A lysine on one of the target's helices is the landmark of this site, its stem resting against aromatic rings of the binder and its charged tip paired with an aspartate. The target is a DUF3168 domain-containing protein from the FCB group, possibly a single domain of it, and the binder is a 90-residue minibinder. All structures and outcomes here come from computation, not experiment.

Target: MTALEKFQAERSRISEALNLAGVAETLYNKDNIPKNLPCAILILDSETGKHGTSRQYVDTDIAWTVFLIVNAHNVTDPDSELYTLKEKFRSYYQKLMNRDLPSIEFYTSRVDGTRLVRIAKIDLLKSGTGAGS

Starting design: MTTKELIAYLEEQAEKQKDFLYSKAEEVAKKKGLTQDEMVDAAYDITKETMAKVTADVNVSDLNKREQDALNDIWADNFMAALDYIRKNQ

Here is the predicted structure of the unmutated complex.
Amino acid sequence: MTALEKFQAERSRISEALNLAGVAETLYNKDNIPKNLPCAILILDSETGKHGTSRQYVDTDIAWTVFLIVNAHNVTDPDSELYTLKEKFRSYYQKLMNRDLPSIEFYTSRVDGTRLVRIAKIDLLKSGTGAGS
Amino acid sequence: MTTKELIAYLEEQAEKQKDFLYSKAEEVAKKKGLTQDEMVDAAYDITKETMAKVTADVNVSDLNKREQDALNDIWADNFMAALDYIRKNQ
Repeated sequence: MTALEKFQAERSRISEALNLAGVAETLYNKDNIPKNLPCAILILDSETGKHGTSRQYVDTDIAWTVFLIVNAHNVTDPDSELYTLKEKFRSYYQKLMNRDLPSIEFYTSRVDGTRLVRIAKIDLLKSGTGAGS
Repeated sequence: MTTKELIAYLEEQAEKQKDFLYSKAEEVAKKKGLTQDEMVDAAYDITKETMAKVTADVNVSDLNKREQDALNDIWADNFMAALDYIRKNQ
């Protein structure tokens, strides 16, 4: 499996877990947050390890970052909506990927300069294998 | 056994267990009218049982990071194969 094929497979699997969790759209760029929320952003974060020379094997690891985004403008309990979405993603991700979610940060932000949102930032470290330093 | 050889062995075992996986997925698909959560839970259970056969001769706790990552890739492929089969036959 080539490095490109590994990238495509991992992105597809994470996107499927996001779709199962019920996001309206998964984006691969932060710049154009859709009007219809919730959405997810799935970002290539880093690649580590030895770049393999064999066409039959890839010796690198890809780290991804997921942002789960819910509307917070004129919403009574946006944290409940966000936490519910995060728990659905965690459950589907764990079942599909056989991996735990390592860490999650919650914060408030504004998109397009105006829309108030609540965000869960999830660092999908490789397999959750004690990557915490 | 080298890491490359062990990964190839696990991939070979996974291929041998495809008939078992699809047989189990077919049993589930006959139920019809399953919810998404029911299909996902079934795919998970099928994957667990299939992976137990794939790793029958391997001590999973001894796998290094590369070997564990490869096993997790096999897991994901099996899960998606089972889920796709069940969904397509609803």

That lysine is the target's K95. Edited positions always belong to the binder.

## Positions 68 and 87

We begin with Q to L at position 68 and R to K at position 87, both in helix 3. Q68 grazes the target's N98, and R87 forms a salt bridge with its E16. What should we expect?

Result: The pair is predicted to be harmless, and the starting design stays. L68 makes no lasting contact, while K87 keeps the bridge, suggesting that either positive side chain serves.

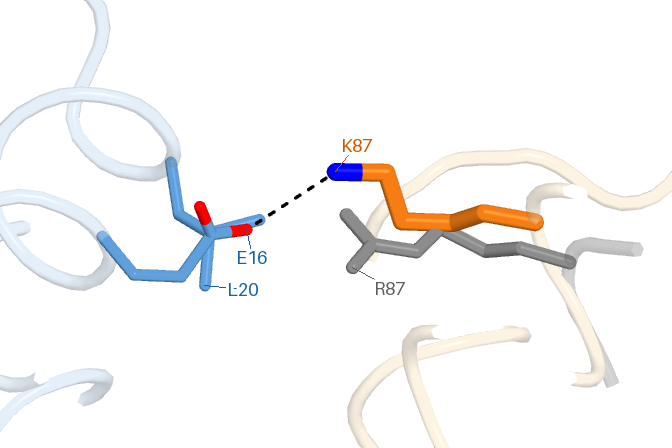
R to K at position 87 beside target E16 and L20, with the old side chain gray, the new one orange and target residues blue. Throughout, dashed lines are the polar contacts of just the one model drawn; the description keeps to bonds found in a majority of the models.

## Position 36

Q36, in helix 2, lies against the target's L20 and hydrogen-bonds to that residue's backbone and to Y92. How does Q to Y at position 36 fare?

Result: It scores far below the starting design. No reliable binding arrangement emerges, so we can only guess that a rigid ring cannot reproduce glutamine's fit.

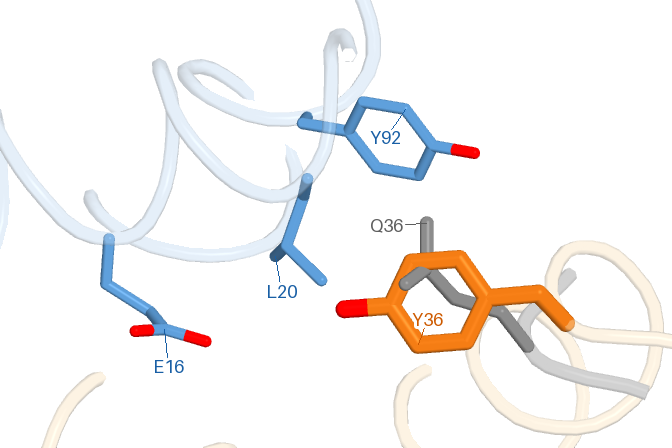
Q to Y at position 36, with target E16, L20 and Y92.

## Positions 66 and 75

R66 forms a salt bridge with the target's D59. W75, also in helix 3, hydrogen-bonds to the backbone of target K95 and rests on N98. What follows from R to F at position 66 with W to L at position 75?

Result: The variant is predicted to bind more weakly. F66 only brushes D59, and L75 brushes K95 and L96. Neither can make its predecessor's polar bond, so either may be responsible.

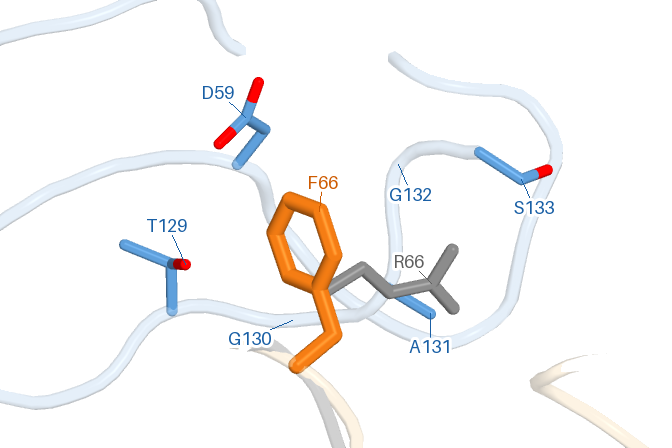
R to F at position 66, the old binder overlaid on the new pose, near target D59 and T129 through S133.

## Position 75

Now take W to T at position 75 alone. Can a small hydroxyl side chain stand in for tryptophan against target K95 and N98?

Result: The modelled interface deteriorates. T75 has no stable contact, the binder shifts, and its F79 leaves K95. Threonine is probably too short to reach.

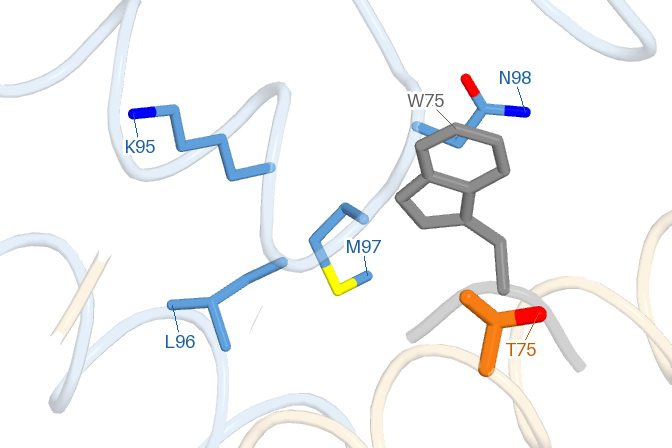
W to T at position 75, with target K95 through N98.

## Positions 36 and 72

This variant combines Q to A at position 36 with N to G at position 72, in helix 3. Q36 bonds to the target's L20 and Y92, and N72 to its N98. What does trimming both amides do?

Result: It is predicted to impair binding. A36 scarcely reaches Y92, and G72 holds nothing. The lost hydrogen bonds are a likely cause, though we cannot apportion the cost.

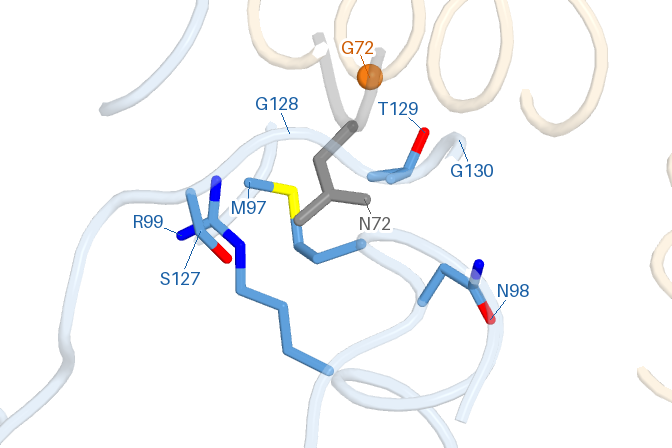
N to G at position 72, with target M97 through R99 and S127 through G130.

## Positions 37 and 69

D37, in helix 2, hydrogen-bonds to target Y92, while D69, in helix 3, sits near the like-charged target D61. What happens with D to W at position 37 and D to N at position 69?

Result: The pair is predicted to be very harmful, leaving no trustworthy pose. Tryptophan may crowd Y92, but there are no contacts to confirm that or to judge N69.

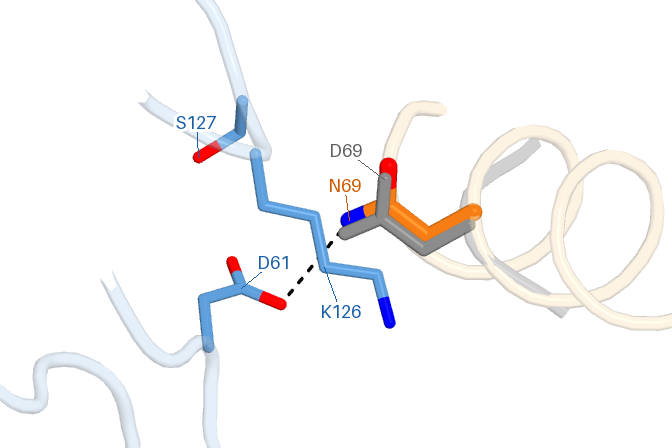
D to N at position 69, with target D61, K126 and S127.

## Position 11

E11, in helix 1, has no consistent contact with the target. Does E to I at position 11 matter?

Result: The variant is predicted to bind more tightly and becomes the best design so far. I11 packs against the target's Q56, and binder A76 gains contact with M97. A branched hydrocarbon probably covers this loop better than a charged side chain does.

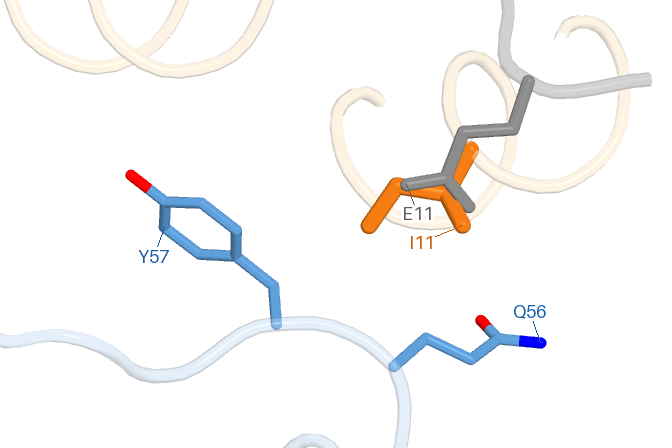
E to I at position 11, with target Q56 and Y57.

## Positions 66 and 70

In this design R66 only skims the target's D59, and A70, a turn along helix 3, rests on its Y57. Where do R to E at position 66 and A to F at position 70 lead?

Result: They score below the best design so far. E66 puts negative charge beside D59, F70 hardly meets Y57, and binder I7 loses that ring. Repulsion and crowding are both plausible.

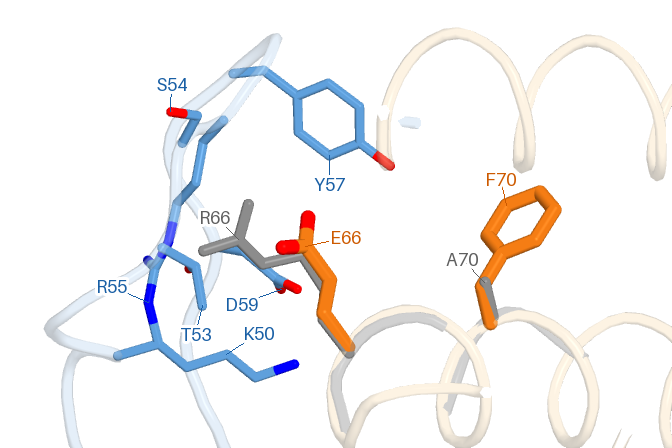
R to E at position 66 and A to F at position 70, the old binder overlaid on the new pose, near target residues including Y57 and D59.

## Position 76

A76, in helix 3, nestles against the target's R13, L96 and M97. What difference does A to G at position 76 make?

Result: Binding is predicted to be much weaker. G76 makes only glancing contact with R13 and L96. The methyl probably fills a small hollow, and glycine may also loosen the helix.

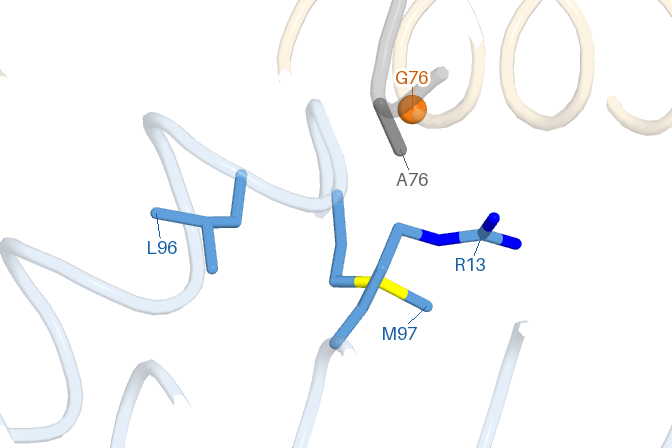
A to G at position 76, with target R13, L96 and M97.

## Positions 4 and 36

K4, in helix 1, hydrogen-bonds to target T53, and Q36 to the backbone of target L20. How do K to M at position 4 and Q to L at position 36 compare?

Result: The modelled interface deteriorates sharply. The binder shifts, M4 finds no steady partner, and L36 just grazes L20 and Y92. Neither side chain can donate the original hydrogen bond, which may explain the loss.

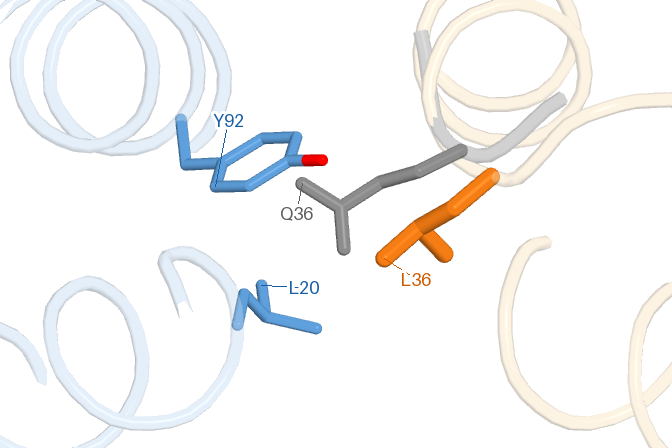
Q to L at position 36, the old binder overlaid on the new pose, with target L20 and Y92.

## Position 75 with phenylalanine

Consider W to F at position 75. Is an aromatic ring enough where tryptophan engages the target's K95 backbone and N98?

Result: This variant scores far below the best design so far. F75 barely reaches K95, and binder A76 loses L96 and M97. Phenylalanine lacks both the indole's breadth and its NH donor, and both may matter.

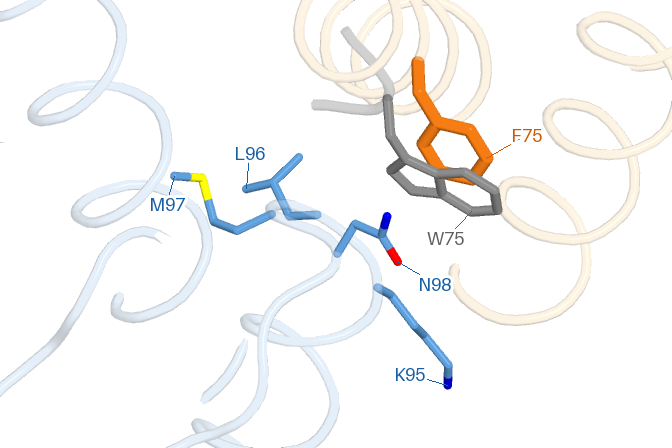
W to F at position 75, with target K95 through N98.

## Positions 65 and 72

K65, in helix 3, leans on target S127, while N72 hydrogen-bonds to target N98 and packs against it and R99. What comes of K to V at position 65 and N to W at position 72?

Result: The combination is predicted to be harmful. V65 merely brushes target K50. W72 spreads over R99 and K126 through G128, but the N98 bond goes, as does binder D73's salt bridge with R99. The added surface apparently fails to repay these losses.

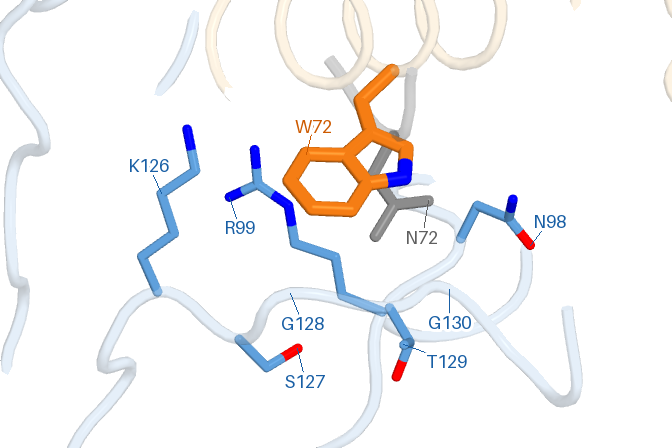
N to W at position 72, with target N98, R99 and K126 through G130.

## Position 8

A8, in helix 1, lies at the edge of the target's Q56. What does A to E at position 8 bring?

Result: It is predicted to improve binding and joins I11 in the best design so far. E8 hydrogen-bonds to target S54 and lies along S54, Q56 and Y57. Its stem seems to supply packing while its carboxylate accepts the bond.

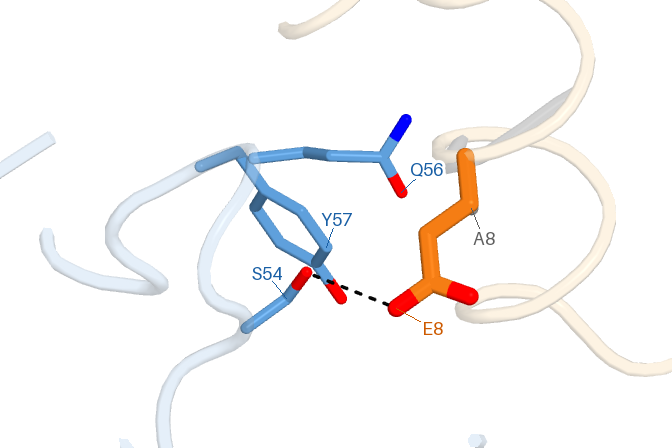
A to E at position 8, with target S54, Q56 and Y57.

## Position 8 with lysine

Next comes E to K at position 8. Does another long side chain behave like glutamate against target S54, Q56 and Y57?

Result: Predicted binding weakens, so E8 stays. K8 only skims Q56, and binder I11 loses contact with Y57. Length alone seems insufficient without a hydrogen-bond acceptor.

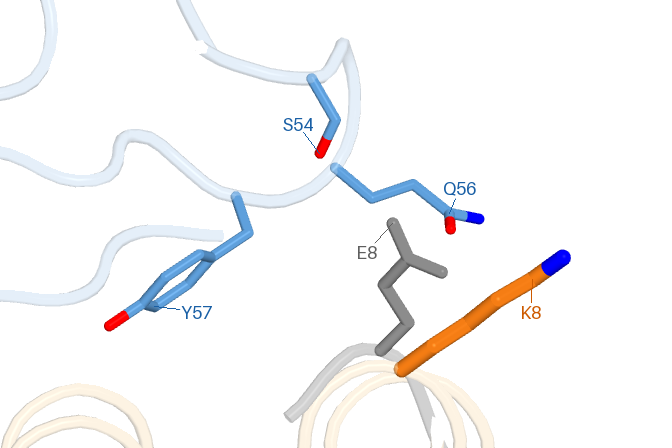
E to K at position 8, with target S54, Q56 and Y57.

## Position 75 with glutamine

Glutamine, like tryptophan, has an NH donor. With W to Q at position 75, what becomes of the hold on target K95 and N98?

Result: The edit is predicted to impair binding severely. Q75 touches N98 but misses the K95 backbone. Taken together, the substitutions here suggest a need for a donor positioned by a large, rigid ring.

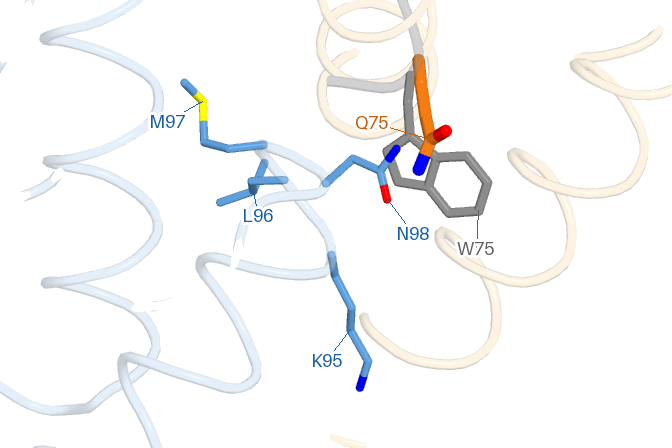
W to Q at position 75, with target K95 through N98.

## Positions 60 and 76

V60, in a binder loop, makes no regular target contact, while A76 sits against target R13, L96 and M97. How do V to T at position 60 and A to S at position 76 fare?

Result: The modelled interface improves, and both edits are kept. T60 stays clear of the target. S76 still packs against R13 and now hydrogen-bonds to the L96 backbone. Serine plausibly fills the space glycine left empty while adding a bond, though neither edit is tested alone.

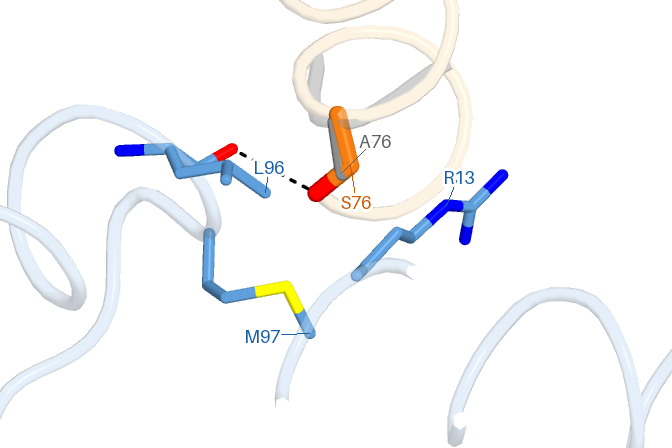
A to S at position 76, with target R13, L96 and M97.

## What the target wants

The best design overall carries E8, I11, T60 and S76. It is predicted to bind far more tightly than the start, with a confidently modelled interface.

Final design: MTTKELIEYLIEQAEKQKDFLYSKAEEVAKKKGLTQDEMVDAAYDITKETMAKVTADVNTSDLNKREQDALNDIWSDNFMAALDYIRKNQ

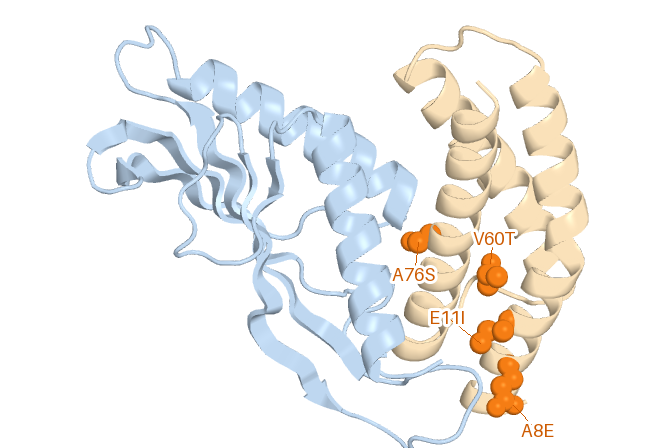
The final complex, with the target pale blue, the binder pale orange and side chains that differ from the start as orange spheres.

In helix 3, the predictions favor tryptophan at 75, bonded to the target's K95 backbone, and a small side chain at 76, alanine or serine. Binder F79 and M80 cover target L96, and either arginine or lysine at 87 pairs with target E16. With less certainty, because their edits come in pairs, they favor asparagine at 72 and arginine at 66.

In helix 2, they favor glutamine at 36 for the target's L20 backbone and Y92, and tentatively aspartate at 37. Binder D41 and Y44, never varied, hold target K95. In helix 1, glutamate at 8 and isoleucine at 11 suit the target loop bearing Q56 and Y57.

The predictions argue against shrinking position 75, glycine at 76, lysine at 8, and trading hydrogen-bonding side chains for bulk or hydrocarbon where they already have a partner.